# Recognition of an NfeD-like domain by a helical minibinder

The target is an NfeD-like C-terminal domain-containing protein from Cyanobacteriota, possibly just one domain of it. Its binding site spans several strands and their adjoining loops.

Target sequence: MSPGVFLGKQSMKNFTEGIVDEVLKPYQEWRVKVHGVYWHACSQVNFNFSPGDHIQVVGRNNLKLVIAPM

Starting binder, 94 residues: DEIENLIWLLEEAIEMLKEAAENNVEDLAEVRKTVVTMGLRLLDVAAKKRGGTDFDEFLRSLRELLEKFRGENPKDSIDEVIEAATAVAKILKQ

Predicted complex (target, then binder):
Amino acid sequence: MSPGVFLGKQSMKNFTEGIVDEVLKPYQEWRVKVHGVYWHACSQVNFNFSPGDHIQVVGRNNLKLVIAPM
Amino acid sequence: DEIENLIWLLEEAIEMLKEAAENNVEDLAEVRKTVVTMGLRLLDVAAKKRGGTDFDEFLRSLRELLEKFRGENPKDSIDEVIEAATAVAKILKQ
Repeated sequence: MSPGVFLGKQSMKNFTEGIVDEVLKPYQEWRVKVHGVYWHACSQVNFNFSPGDHIQVVGRNNLKLVIAPM
Repeated sequence: DEIENLIWLLEEAIEMLKEAAENNVEDLAEVRKTVVTMGLRLLDVAAKKRGGTDFDEFLRSLRELLEKFRGENPKDSIDEVIEAATAVAKILKQ
């Protein structure tokens, strides 16, 4: 269990989808567009997302959304 | 569905803003902007899916309030933004 990470889970049938807008730190941090709004994002596993990649939002860690591949 | 996902995102943005304000972080203005923008986005979606004169009037007043915050200095009215966005999320969960 990671400190400062989302402690509860919201049960959803489908995760919220988004698109990577910019790589802020390779393998670590991105800017993503989700429902027309820009968010700072990170991941639980080191993914190599590129601008234009489709992702799903799977949680939140502090001030960042946690994202994963579609 | 779309509105449930938007409610979740707005609630997370509100929590981000609370945390940003408590810790006096450099990103406060950006997080406030996210909350105001998500609040307005959710109200737009709700207006398409729901009618009723009294309900529409209430949504319009919240929309006007959030638009006012969007035009202000990006670090002003943090508590008021939180309250307004919370009201949006609360109403649409009913």

All structures here are predicted, and each effect comes from comparing computed interfaces rather than from measurement.

On binder helix 1, W8 lies against target Q10, M12, V57 and G59, while L9, A13 and M16 gather around target W39. Binder E12 and E19 form salt bridges with target R60, and helix 2 reaches target H35, V37 and W39. Each design is made from, and compared with, the best one so far, called the template.

## E12Y+R41L

Tyrosine replaces binder E12, the helix 1 partner of target R60, and leucine replaces binder R41, which hydrogen-bonds from helix 2 to the backbone of target H35. With both in place, the binder is predicted to underperform the template. No reliable bound arrangement emerges, so the loss cannot be traced to either mutation.

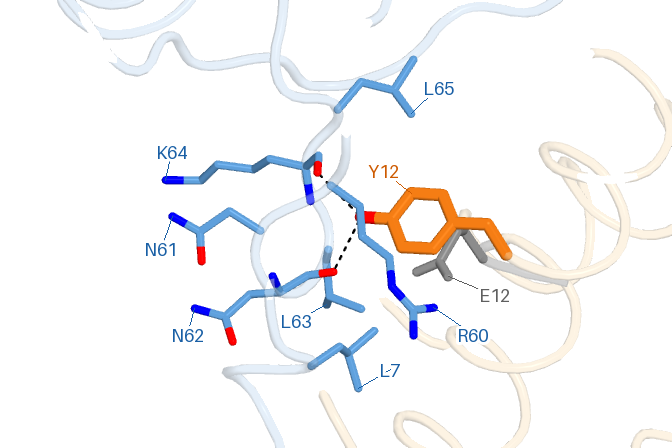
E12Y near target R60 and L65, with the old side chain gray, the new one orange and target residues blue. These views use one predicted model apiece and draw its polar contacts as dashes; some don't hold up in repeat predictions, and the text doesn't count them.

## E12Q

Binder E12 now becomes glutamine, exchanging the carboxylate paired with target R60 for a neutral amide. The modelled result is that this variant binds far better, and it becomes the template. Q12 still rests against R60 and hydrogen-bonds to it, while binder W8 loses target Q10. A charge here seems unnecessary, perhaps because binder E19 already pairs with R60 and an amide costs less to withdraw from water.

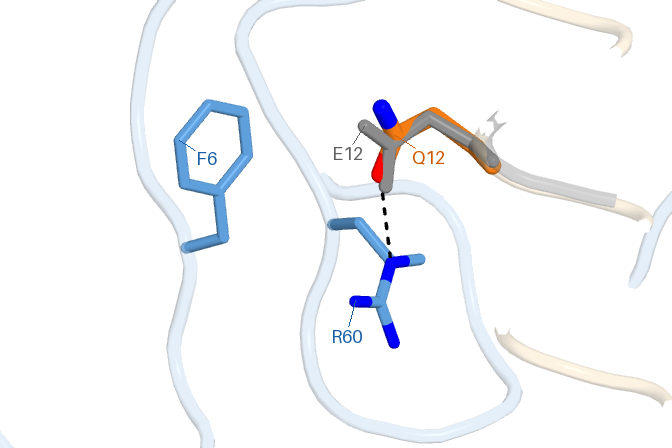
E12Q with target F6 and R60.

## R41S

Serine replaces binder R41, which donates a hydrogen bond to the target H35 backbone. The predicted verdict is an impaired binder, and the template stands. S41 makes no lasting contact, probably because it is too short to span the gap from helix 2.

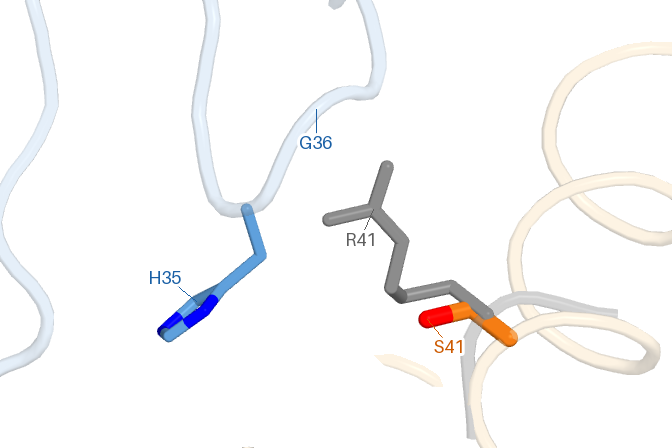
R41S with target H35 and G36.

## N5E

Binder N5, early in helix 1, hydrogen-bonds to target K9 in the template. With glutamate in its place, the binder is expected to outbind the template, and N5E is carried forward. E5 lies against target T16 and hydrogen-bonds to target H35. Its extra length may bring a good acceptor within reach of the histidine.

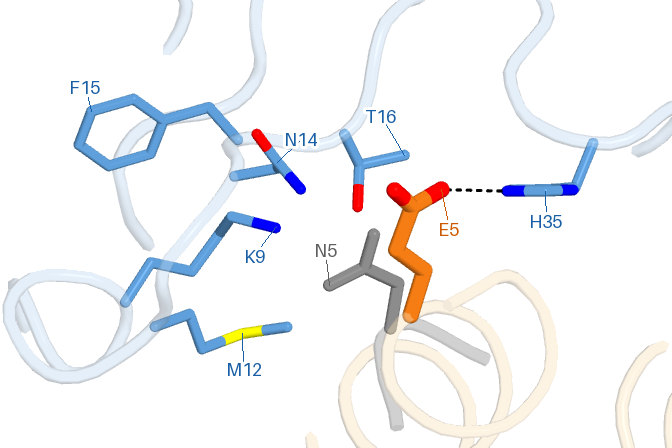
N5E with target K9, T16 and H35.

## Q12W

Tryptophan replaces binder Q12, the hydrogen-bond partner of target R60. In the prediction, this variant binds far worse and is set aside. It has no dependable placement on the target. Although aromatic rings often stack well on arginine, the indole may be too bulky for this position.

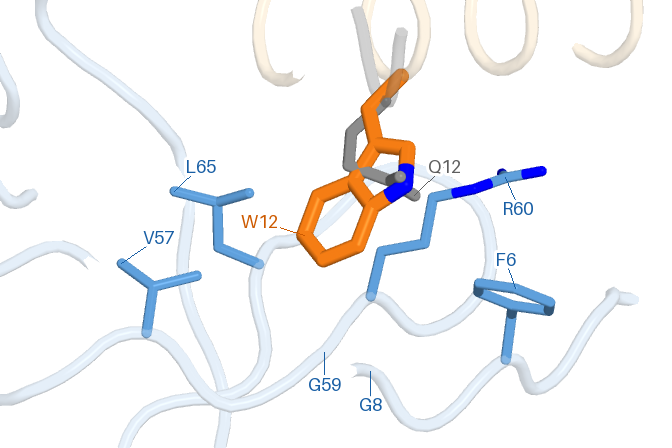
Q12W with target V57, G59, R60 and L65.

## E2Y+E30I

Binder E2, touching target H35 from the start of helix 1, becomes tyrosine, and binder E30, on helix 2 without a steady target partner, becomes isoleucine. The computed verdict is a severely impaired binder, and neither mutation is kept. Y2 still touches H35 and I30 remains unengaged, so the contacts do not explain the loss.

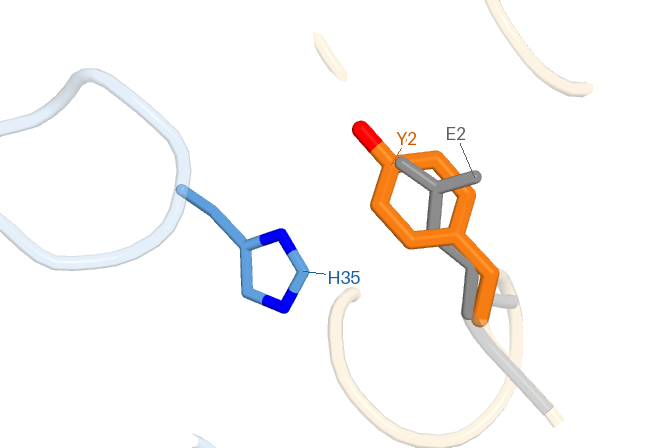
E2Y with target H35.

## Q12I+E30P

Isoleucine replaces binder Q12 beside target R60, and proline replaces the unengaged binder E30. With this pair, the binder is predicted to fall far short of the template, which is retained. I12 meets target R60 and L65 without a hydrogen bond, P30 has no stable contact, and binder W8 loses target G59. Proline may disturb helix 2, but this design does not separate the two mutations.

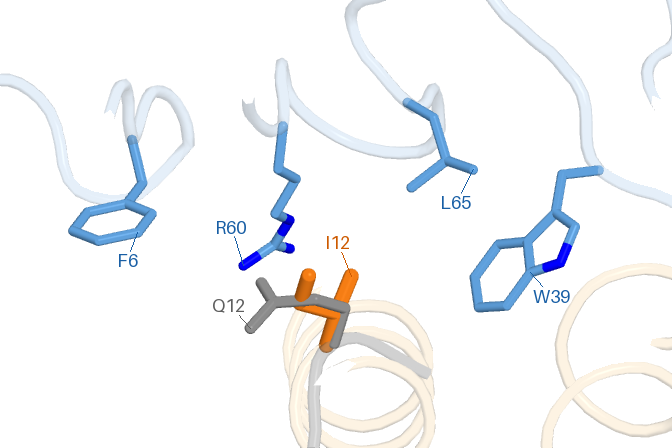
Q12I with target W39, R60 and L65.

## E5L+M16L

Two helix 1 residues become leucine: E5, which touches target T16 and bonds to H35, and M16, which nestles among target W39, R60, L63, K64 and L65. The variant is modelled to bind far worse and is dropped. Its bound position is uncertain. Losing the hydrogen bond could be responsible, as could forcing a branched side chain into a space that suits flexible methionine.

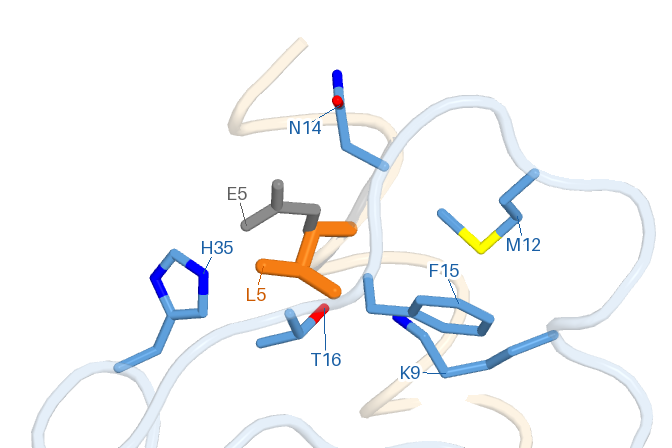
E5L, with the variant laid onto the template's pose, near target T16 and H35.

## A20Y

Binder A20, on helix 1, only grazes target L63 and is enlarged to tyrosine. The verdict is weaker predicted binding, so alanine stays. Y20 finds no steady partner. Binder E5 adds contacts with target T16 and H35, and binder W8 reaches target F15, but binder M16 loses target L65. The ring may shift the helix without contributing any packing of its own.

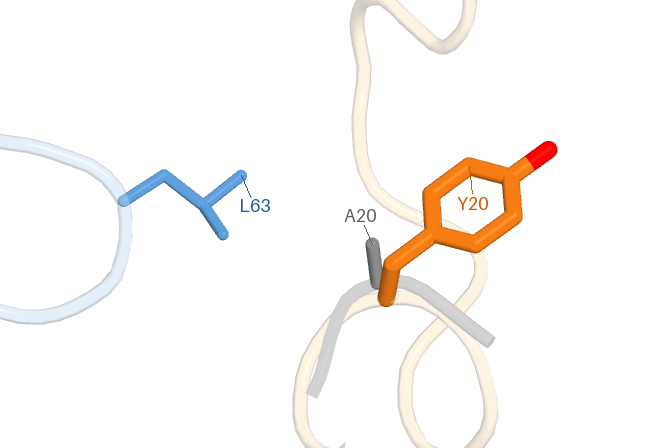
A20Y with target L63.

## E19I+M38L

Isoleucine replaces binder E19, salt-bridged from helix 1 to target R60, and leucine replaces binder M38, which leans from helix 2 onto target V37 and W39. With both in place, the binder is predicted to outbind the template and succeeds it. I19 lies against target N62 and L63, L38 keeps methionine's partners, and binder T34 gains target V37. Nonpolar contact with the loop plausibly outweighs the salt bridge, though either mutation may contribute.

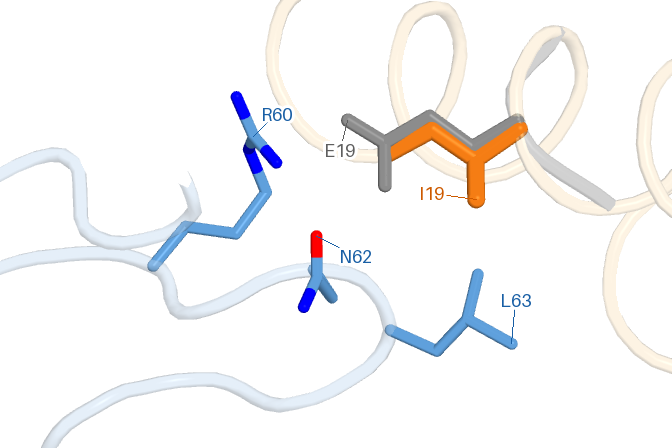
E19I with target R60, N62 and L63.

## E15P+T34L

Binder E15, which brushes target R60 from helix 1, becomes proline, and binder T34, on helix 2 against target V37 and W39, becomes leucine. Computed binding comes out about the same, and the template is unchanged. P15 rests on R60 and L34 keeps threonine's partners. Helix 1 gains contacts with target F15 and T16, while binder L38 loses V37, so gains and losses may cancel.

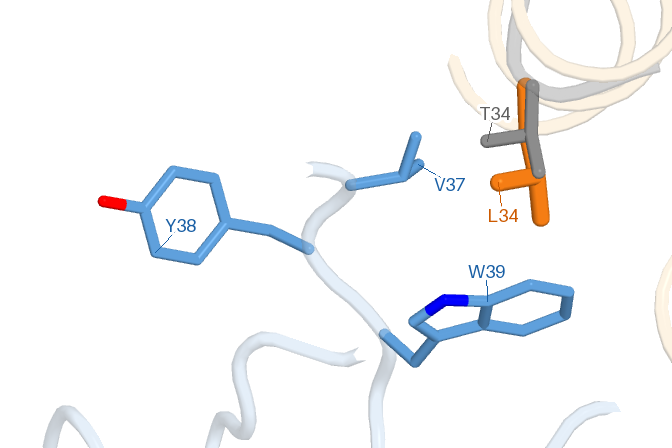
T34L with target V37, Y38 and W39.

## I19D

Aspartate replaces binder I19, the neighbour of target N62 and L63. The predicted verdict is a greatly impaired binder, and isoleucine stays. D19 gives up the loop contacts and forms a salt bridge with target R60. This single mutation suggests that packing against the loop is worth more here than an ion pair, which must compete with water.

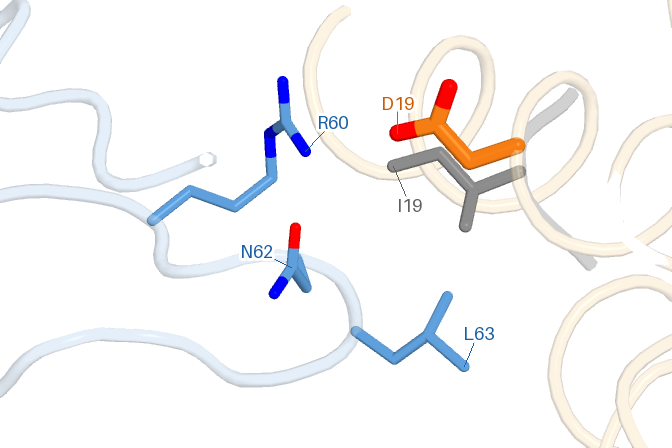
I19D with target R60, N62 and L63.

## L9H

Binder L9 sits on helix 1 against target V34, H35 and W39. With histidine there, the binder is expected to trail the template by a wide margin, and the mutation is discarded. H9 keeps those neighbours and adds target T16, but binder E5 loses its hydrogen bond to H35. That loss and the burial of a polar ring in a largely nonpolar patch are the likely costs.

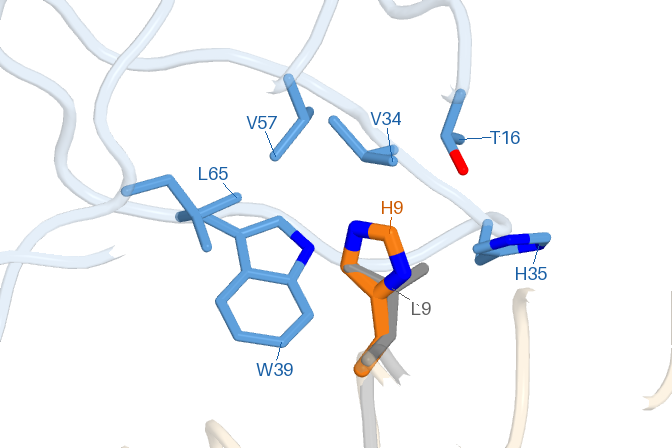
L9H with target T16, V34, H35 and W39.

## A87G

Binder A87, on helix 4, has no steady contact with the target and becomes glycine. This variant is predicted to bind about as well as the template and is not adopted. G87 also stays out of the interface, which probably explains the indifference.

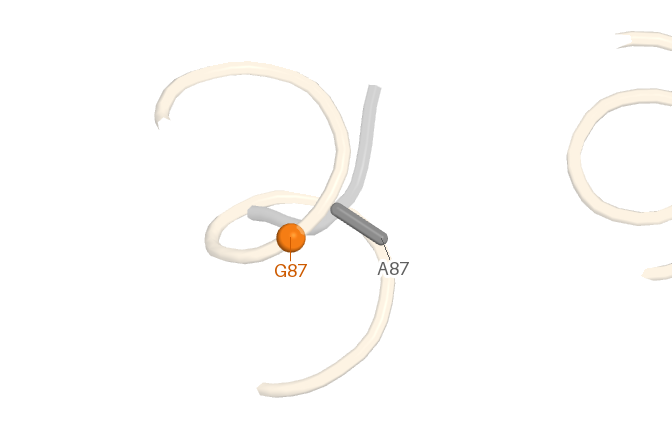
A87G, with no target residue close enough to be drawn.

## Q12I+E80R

Isoleucine again replaces binder Q12, hydrogen-bonded to target R60, while arginine replaces binder E80, outside the interface on helix 4. The modelled verdict is an equivalent binder, and the template stays. I12 lies against R60, and R80 finds no partner. Binder W8 and L9 gain target T16 and binder R41 settles against target H35, while W8 loses target G59 and binder M16 loses target L65. Isoleucine thus seems tolerable, which points toward E30P as the liability in Q12I+E30P.

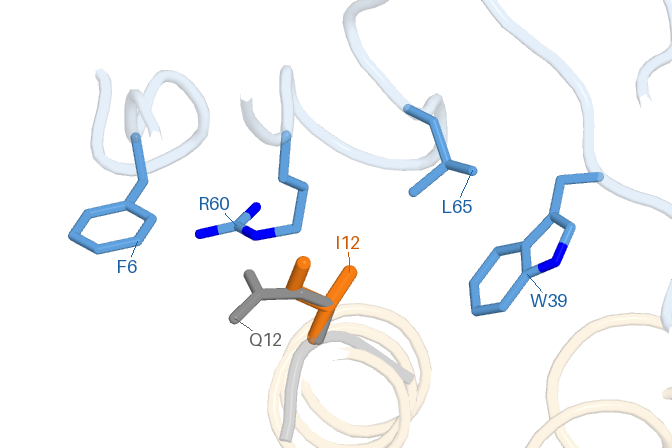
Q12I with target F6, W39, R60 and L65.

## K49N

Binder K49, on helix 2, makes no lasting target contact. With asparagine in its place, the binder is predicted to match the template, which is kept. N49 is likewise unengaged, so the lost charge probably matters little to recognition.

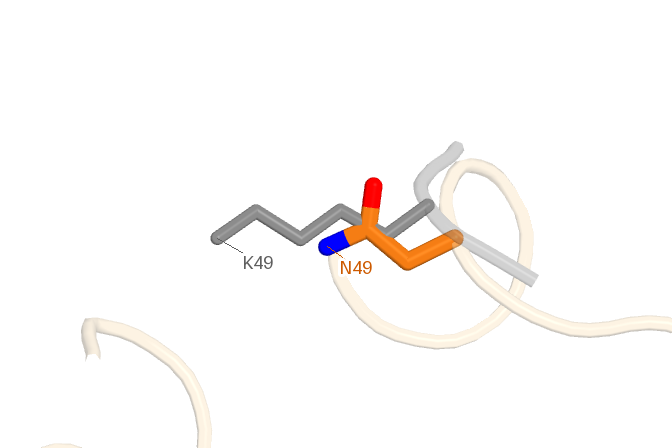
K49N, with no target residue near enough to be shown.

## The resulting binder

The best design carries N5E+E12Q+E19I+M38L. It is predicted to bind far better than the starting binder, and its interface is modelled with confidence.

Final sequence: DEIEELIWLLEQAIEMLKIAAENNVEDLAEVRKTVVTLGLRLLDVAAKKRGGTDFDEFLRSLRELLEKFRGENPKDSIDEVIEAATAVAKILKQ

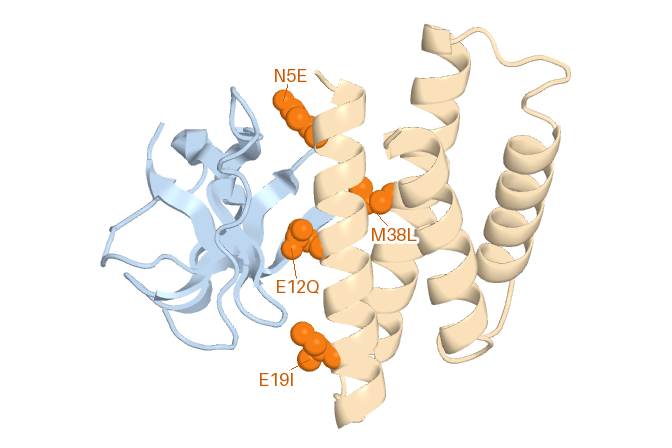
The whole final complex, with the target pale blue, the binder pale orange and side chains that differ from the start as orange spheres.

## What the target wants from a binder

The predictions favor a largely nonpolar face around target V37 and W39, supplied by binder L9, A13, M16, T34 and L38. Binder W8 extends this face toward target M12, V57 and G59, and a nonpolar side chain at binder position 19 covers target N62 and L63.

Beside target R60, they favor a neutral, medium-sized residue at binder position 12, with glutamine the best supported and isoleucine apparently tolerated. Around target H35, they favor side chains long enough to hydrogen-bond: an acceptor at binder position 5 and a donor such as arginine at position 41.

They disfavor acidic residues at binder positions 12 and 19 despite the available salt bridges, large aromatic rings at 12 and 20, histidine at 9 and serine at 41. Binder E2, M16 and E30 are best preserved, although the evidence there comes only from paired mutations.